Researcher: The surface this nanobody covers has an acidic patch, an exposed hydrophobic area and flanking loops. It belongs to a bacterial polymerase beta nucleotidyltransferase domain-containing protein.

Target: MAIKDTIEMVKDKIVHAVSPDKIILFGSQATGMATEESDIDMLVIWNSALNAHQRNMFLSRLFPGRDFSLDIFAFTNEESDKLKNVPGTILYEAFHNGIVIYG

Starting nanobody: QVQLQESGGGLVQPGGSLRLSCAASGFTVSIITERWYRQAPGEEREFVAFINGDGSDINYADSVKGRFTISRDNGKNTLYLQMNSLKPEDTAVYFCVAVDSLGFRSWGQGTQVTVSS

Co-folded model of the target and the binder:
Amino acid sequence: MAIKDTIEMVKDKIVHAVSPDKIILFGSQATGMATEESDIDMLVIWNSALNAHQRNMFLSRLFPGRDFSLDIFAFTNEESDKLKNVPGTILYEAFHNGIVIYG
Amino acid sequence: QVQLQESGGGLVQPGGSLRLSCAASGFTVSIITERWYRQAPGEEREFVAFINGDGSDINYADSVKGRFTISRDNGKNTLYLQMNSLKPEDTAVYFCVAVDSLGFRSWGQGTQVTVSS
Repeated sequence: MAIKDTIEMVKDKIVHAVSPDKIILFGSQATGMATEESDIDMLVIWNSALNAHQRNMFLSRLFPGRDFSLDIFAFTNEESDKLKNVPGTILYEAFHNGIVIYG
Repeated sequence: QVQLQESGGGLVQPGGSLRLSCAASGFTVSIITERWYRQAPGEEREFVAFINGDGSDINYADSVKGRFTISRDNGKNTLYLQMNSLKPEDTAVYFCVAVDSLGFRSWGQGTQVTVSS
């Protein structure tokens, strides 16, 4: 499965599972520097009563036994608004260098 | 922000084993993911292994599957990488990386692994 198809499948499964407000692809897949073996990095903006640990655990479990490298991070709108302009966070990286792929 | 310190690197013959440790400290928030990366001189950083916060999701690069095992001892706040059947191409500086619940990414200083006949 081509990396572009894998990214689309991952996005569609997350959307179906949690109806997020937004998904941002970031890292090398967003900058065009990726190889077929590069990480897929996604920030998921998902308003949930679950805490950050629980949200990330839930999303990582959607892809058991996967044969591709996947890094999913789930934050609420409130959390992302506080952190998207703070250097050193993955939210800063995603919002400044990423590509919105949903929402 | 979490502070990370790797240890356990060294010189080993092909076919040998090493166990890397990554001690986490200085944090007031929870860690949500941890990863090992490696980087050889003149090369791009390469993903090695991933573990999520409760250990329920573990993933490896194809080049290390079956030889490396990531694990965590929550009582010691320490991440491990057991490396077996080591090969010359595993030679690199190995880094642990954590992302905390506030989204901060922290890197350790790295530990050198050299696999040489």

How do they meet?

Modeller: The structures and the direction of each binding change are computed predictions, unconfirmed by measurement. Numbering each chain sequentially, nanobody Arg35 pairs with target Asp39 and Asp71, while CDR2 reaches target Arg61 and Arg66. CDR3 covers target Phe73 and the region around Ile90. Each step changes the baseline, the best nanobody so far.

Researcher: What does T33S+R105K do?

Modeller: It ranks worse. Lys105 keeps the backbone hydrogen bond to target Gly88 but loses arginine's salt bridge to target Glu93, a plausible cost. Nanobody position 33 makes little contact either way.

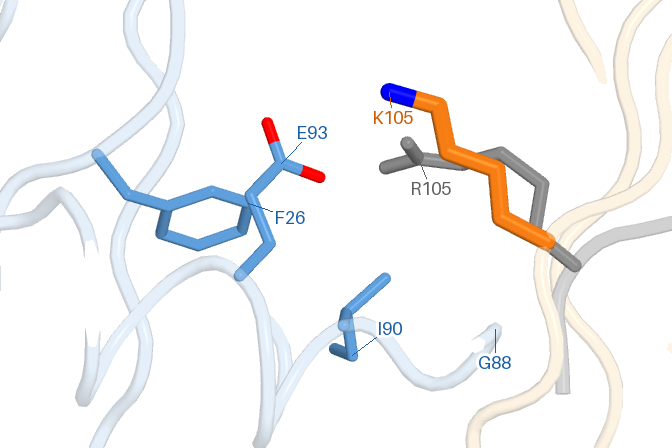
R105K beside target Gly88, Ile90 and Glu93, with the old side chain gray, the new orange and the target blue. Here and below, any dashes link polar atoms that lie close in one sampled model; only those that persist from model to model count as bonds in the text.

Researcher: And V99I+R105K?

Modeller: This also ranks worse. Ile99 rests against target Phe73 and Ile90 as valine does, but Lys105 loses contact with target Ile90 and Glu93.

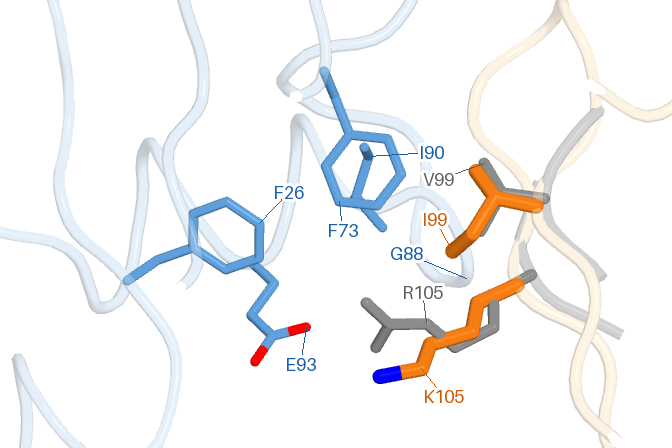
V99I+R105K near target Phe73, Ile90 and Glu93.

Researcher: What about G103Y+R105K?

Modeller: The pair ranks worse. Tyr103 adds hydrophobic contacts around target Phe75 and Leu83, but Lys105 nearly disengages, and salt bridges to target Glu93, Asp39 and Arg61 disappear. Those losses may outweigh the packing.

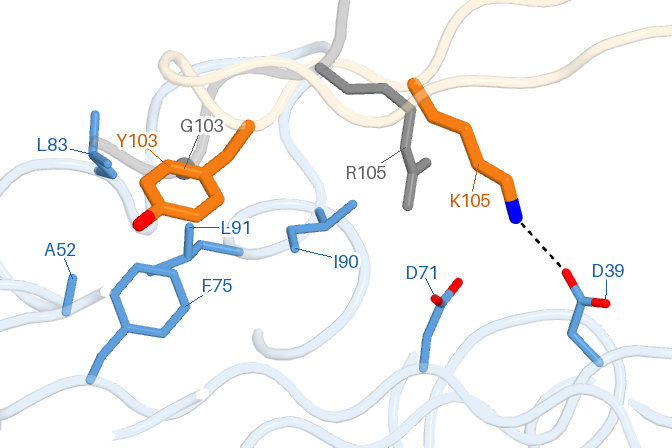
G103Y+R105K with target Asp39, Phe75, Leu83 and Ile90.

Researcher: How does R35N+V99Y fare?

Modeller: Far worse, with no reliable placement on the target. Asparagine removes the charge facing the target's aspartates, and tyrosine may crowd target Phe73 and Ile90. Either could be responsible.

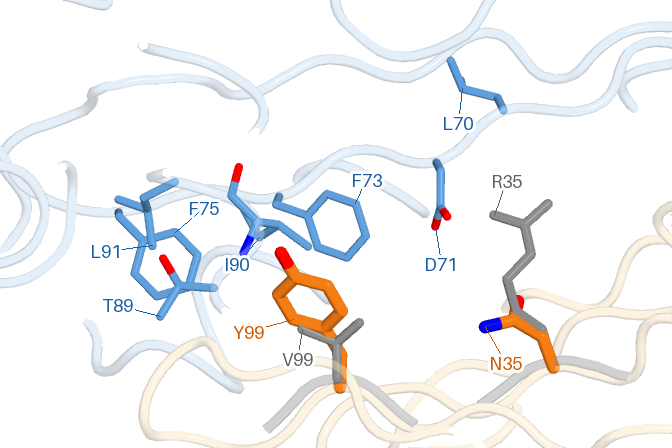
R35N+V99Y laid onto the baseline pose near target Asp71, Phe73 and Ile90.

Researcher: And I31E+V99M+S101I?

Modeller: It ranks far worse, and its pose is uncertain. Nanobody Ile31 and Ser101 only graze the target, whereas Val99 sits against it. Larger side chains might fit poorly, but the cause is unresolved.

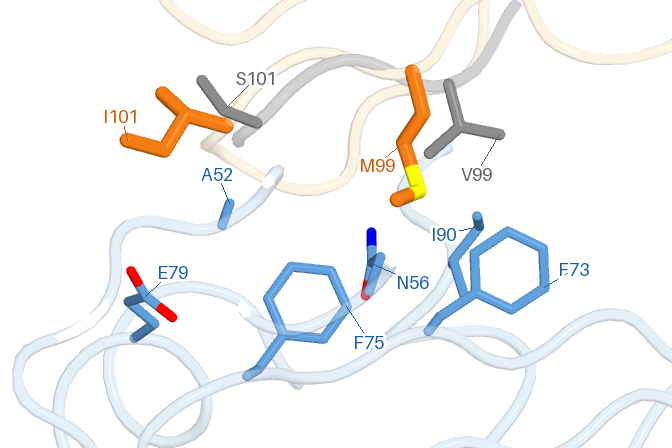
V99M+S101I near target Ala52, Phe73 and Phe75.

Researcher: What comes of S101A+F104Y?

Modeller: That step ranks worse. Ala101 stays peripheral, like the serine. Tyr104 keeps phenylalanine's contacts with target Gly88 and Thr89 but loses Val86, suggesting that this loop suits the less polar ring.

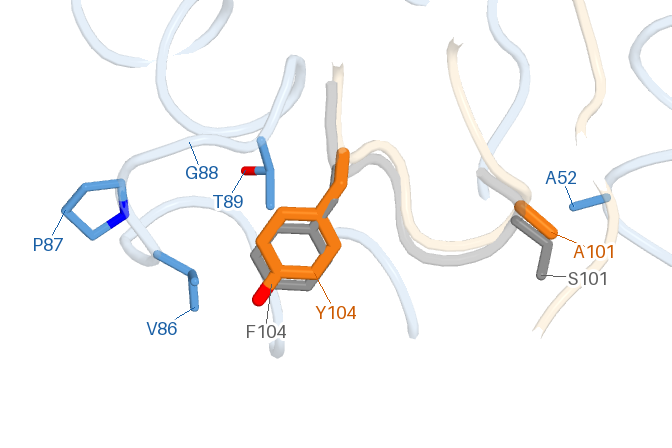
S101A+F104Y with target Ala52, Val86, Gly88 and Thr89.

Researcher: And R35H+F104I?

Modeller: Far worse, without a dependable pose. Histidine, shorter and mostly neutral, probably cannot replace arginine's salt bridges, and isoleucine removes the flat ring lying on the target loop.

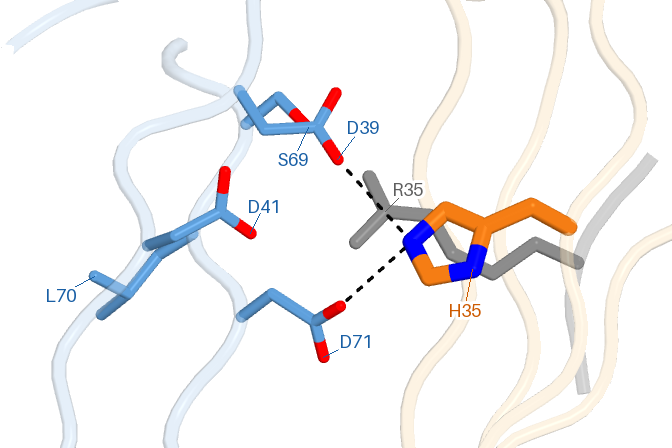
R35H beside target Asp39, Asp41 and Asp71.

Researcher: What about I32V+G53Y+V99Y?

Modeller: This too ranks far worse and cannot be placed reliably. Tyrosines replace a glycine near target His53 and a compact valine against target Phe73, so crowding is plausible.

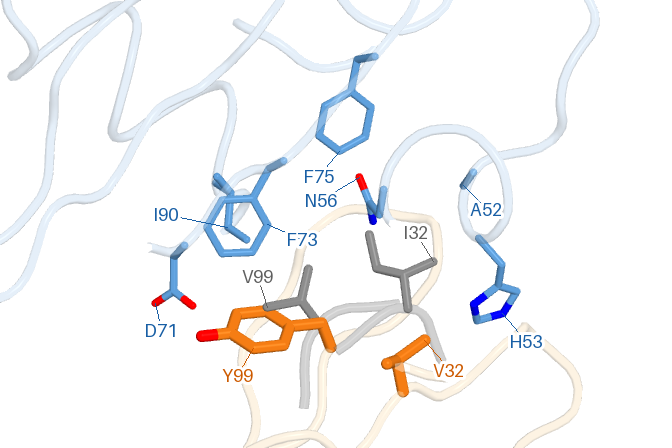
I32V+V99Y near target His53, Phe73 and Ile90.

Researcher: How does D57S+R105T rank?

Modeller: Far worse, leaving the pose in doubt. The neutral replacements cannot form the baseline's salt bridges to target Arg66 and Glu93, though their separate costs are unknown.

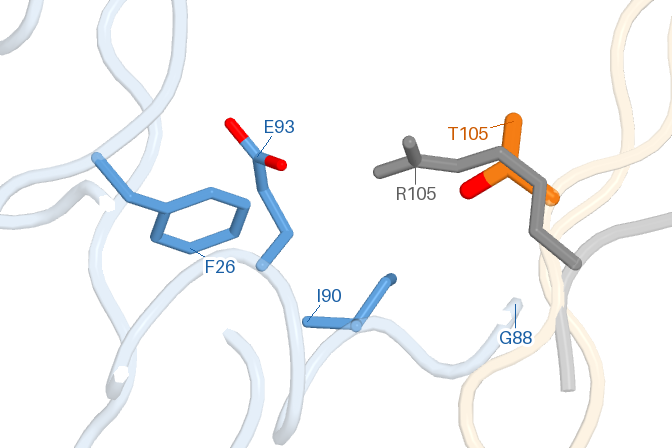
R105T beside target Gly88, Ile90 and Glu93.

Researcher: And T33S+R35K?

Modeller: It ranks better and becomes the baseline. Lys35 gives up arginine's hydrogen bond to target Ser69 but pairs with Asp41 as well as Asp39 and Asp71; its compact charged tip may suit that cluster. Ser33 hydrogen-bonds to target Asp71 and meets Phe73, which threonine only brushes. Either change may contribute.

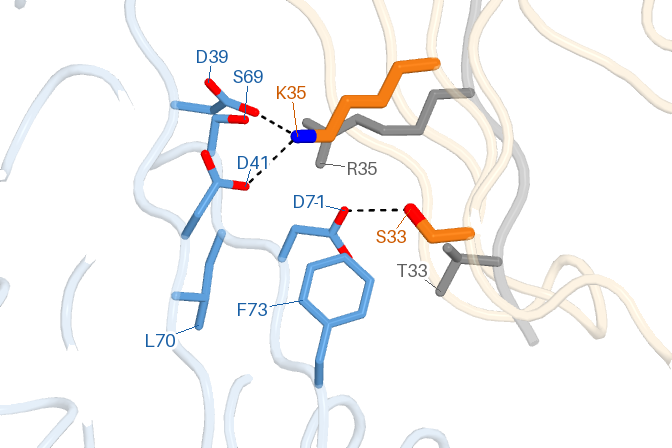
T33S+R35K with target Asp39, Asp41, Asp71 and Phe73.

Researcher: What does G53L+D54S do?

Modeller: The design ranks worse. Leu53 adds packing against target His53 and Met57, but Ser54 forfeits aspartate's salt bridge to target Arg61, apparently a poor trade.

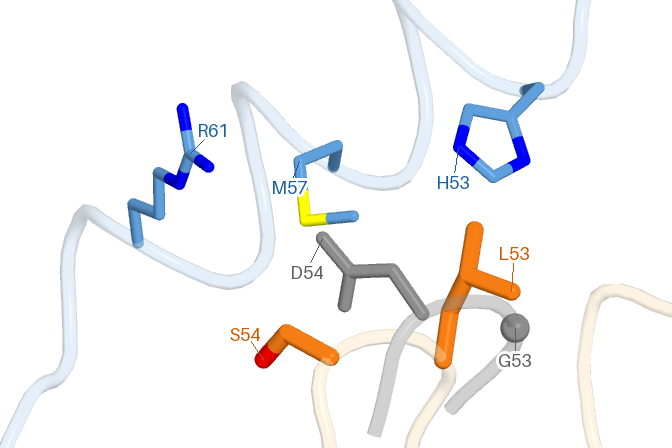
G53L+D54S near target His53, Met57 and Arg61.

Researcher: And K35R+G103Y+F104Y?

Modeller: It ranks worse, and the pose shifts. Arg35 retains the salt bridges and Tyr103 gains hydrophobic contacts, but Tyr104 loses target Val86, and nanobody Ser33 leaves target Phe73. No single change can be blamed.

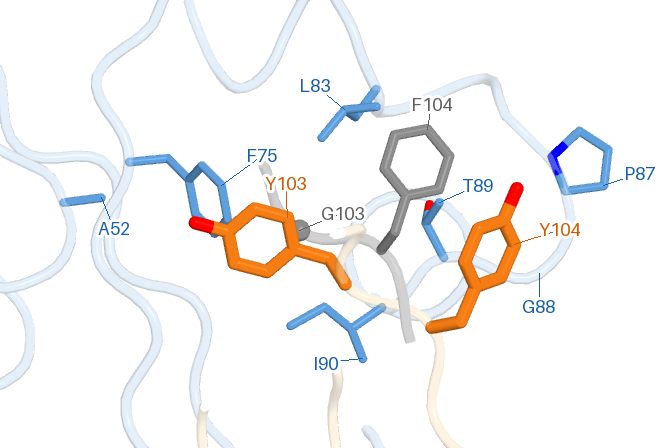
G103Y+F104Y with target Phe75, Leu83, Gly88 and Thr89.

Researcher: What about S33T+S101D?

Modeller: It ranks about the same, so the baseline stays. Asp101 remains peripheral. Thr33 loses the hydrogen bond to target Asp71, and nanobody Lys35 its bridge to target Asp41. The contacts don't explain why the ranking holds.

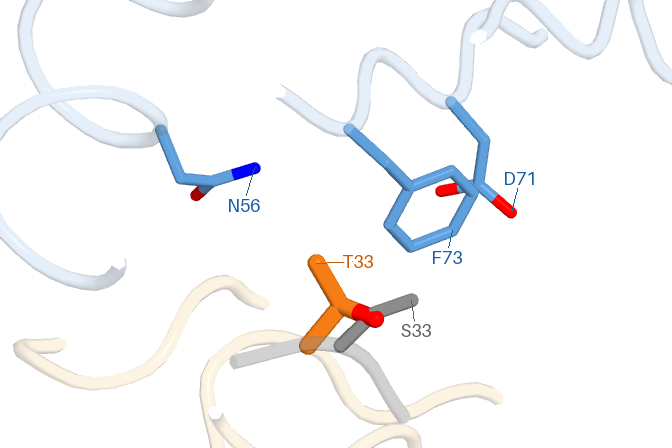
S33T beside target Asn56, Asp71 and Phe73.

Researcher: How does S30N+R105N fare?

Modeller: Far worse, with no trustworthy pose. Nanobody Ser30 hardly reaches the target, so the likelier cause is losing Arg105's length and charge beside target Ile90 and Glu93.

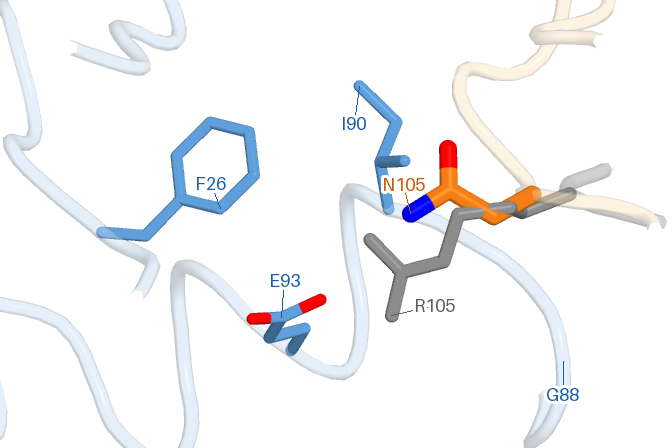
R105N laid onto the baseline pose near target Ile90 and Glu93.

Researcher: And N59S+G103Y?

Modeller: This ranks better, and both changes carry forward. Tyr103 keeps glycine's backbone bond to target Ile90 and adds a ring against Phe75, Leu83 and Ile90, plausibly burying hydrophobic surface. Ser59 hydrogen-bonds to target Ser69, which asparagine only skims. The gain comes despite nanobody Lys35 losing its bridge to target Asp71.

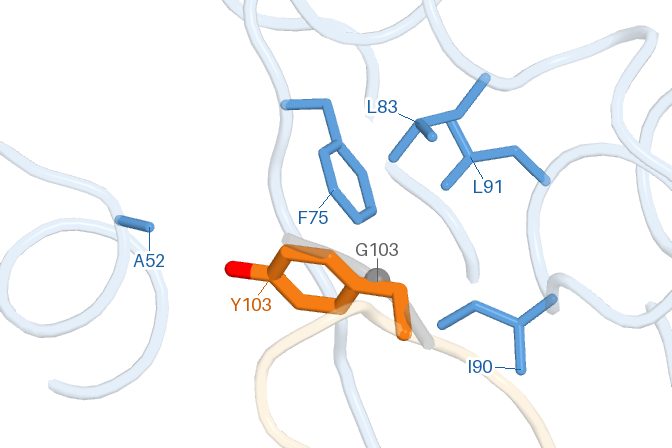
G103Y beside target Phe75, Leu83 and Ile90.

Researcher: What comes of K35H+F104Q+R105Y?

Modeller: It ranks far worse, and no pose is convincing. The step removes positive charges facing the target's acidic patch and Glu93, and puts a polar side chain in place of the ring against target Val86. All could matter.

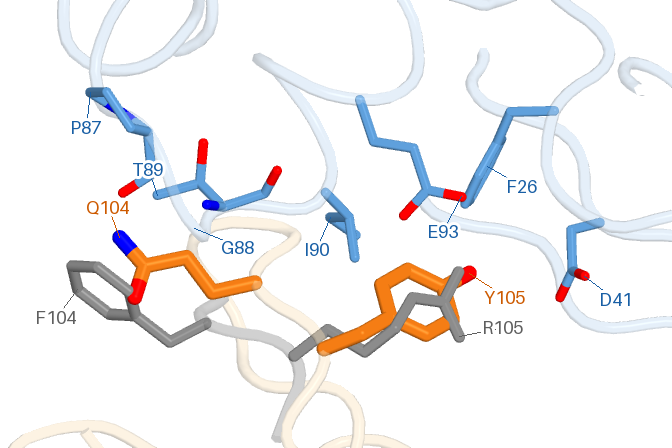
F104Q+R105Y laid onto the baseline pose near target Gly88, Thr89 and Glu93.

Researcher: And D57E+L102V?

Modeller: The ranking is essentially unchanged, and neither is kept. Glu57 preserves the bridge to target Arg66 and adds a hydrogen bond to target Ser60, while nanobody position 102 remains marginal.

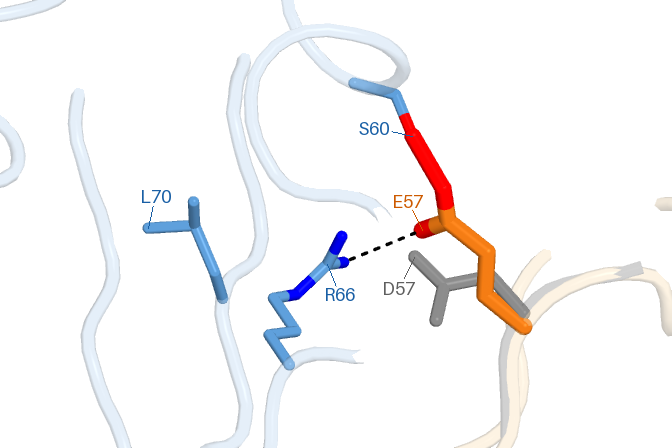
D57E near target Ser60 and Arg66.

Researcher: What does Y103S+F104L do?

Modeller: It ranks far worse. Ser103 gains hydrogen bonds to the target backbone but loses packing against target Leu83 and Ile90, and Leu104 retains only target Thr89. Nanobody Ser59 also loses its hydrogen bond. The new polar contacts seem unable to replace the aromatic surfaces.

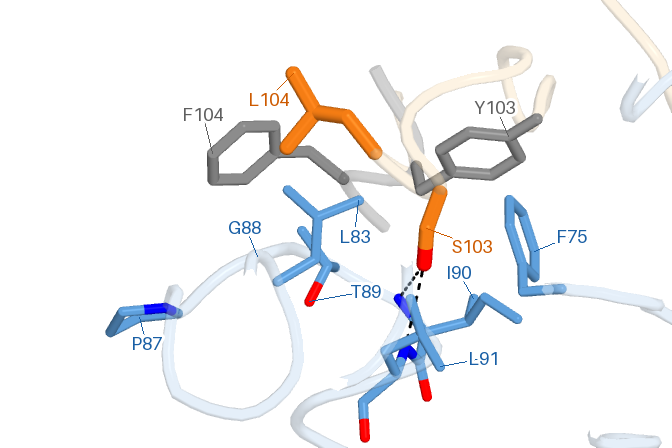
Y103S+F104L with target Leu83, Thr89, Ile90 and Leu91.

Researcher: And F50H+S59W+R105K?

Modeller: It ranks better and becomes the baseline. His50 keeps phenylalanine's packing against target Asp71 and adds hydrogen bonds to it and Ser69, which may suit this polar spot. Trp59 trades serine's bond to target Ser69 for broad contact from Arg66 to Ser69, hydrogen-bonding to that loop's backbone. Here Lys105 preserves arginine's contacts, including target Glu93, while nanobody Asp57 loses its bridge to target Arg66. The gain probably comes from His50 or Trp59, but neither is isolated.

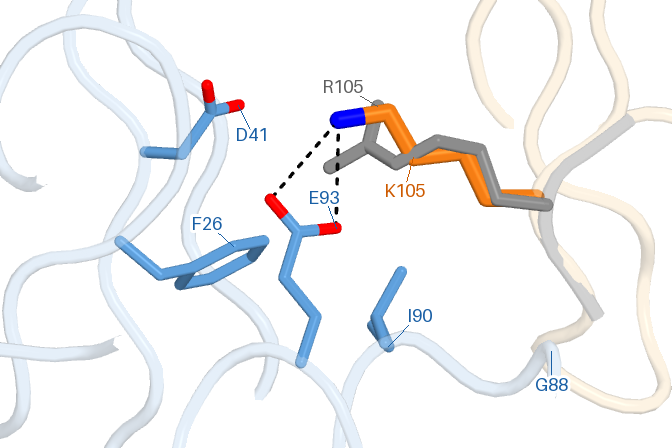
R105K beside target Gly88, Ile90 and Glu93.

Researcher: Which design is best overall?

Modeller: The one carrying T33S+R35K+F50H+S59W+G103Y+R105K ranks far better than the start, with a confidently predicted interface: QVQLQESGGGLVQPGGSLRLSCAASGFTVSIISEKWYRQAPGEEREFVAHINGDGSDIWYADSVKGRFTISRDNGKNTLYLQMNSLKPEDTAVYFCVAVDSLYFKSWGQGTQVTVSS

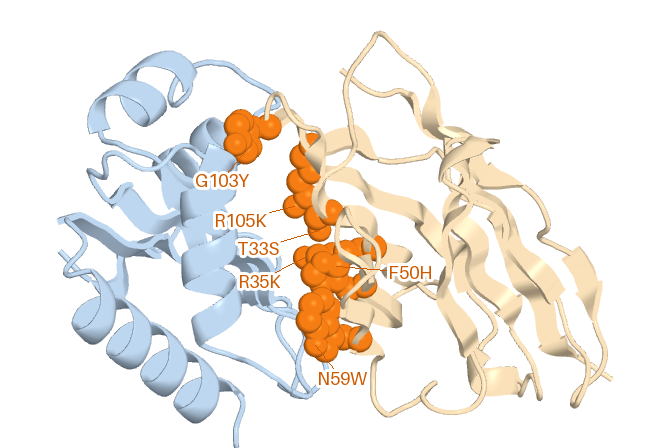
The final complex, with the target pale blue, the nanobody pale orange and side chains differing from the start as orange spheres.

Researcher: What does this target want from a binder?

Modeller: The predictions favor a positive charge at nanobody position 35, lysine in the best design, facing target Asp39, Asp41 and Asp71. Hydrogen-bonding neighbours, nanobody Ser33 and His50, accompany it, and Trp59 spreads over the target's Arg66 loop.

In CDR3, they favor compact Val99 against target Phe73 and Ile90, Tyr103 against target Phe75 and Leu83, and Phe104 along target Val86 to Thr89. Nanobody positions 103 and 105 make backbone bonds to target Ile90 and Gly88, and 105 appears to need a long positive side chain reaching target Glu93, which lysine manages only in some settings.

Combinations that neutralize nanobody positions 35 or 105, enlarge 99 or replace Phe104 all rank worse and look best avoided. These preferences are inferred from grouped changes, and context matters: Ser33, Tyr103 and Lys105 each appear both in nanobodies that rank worse and in the best one.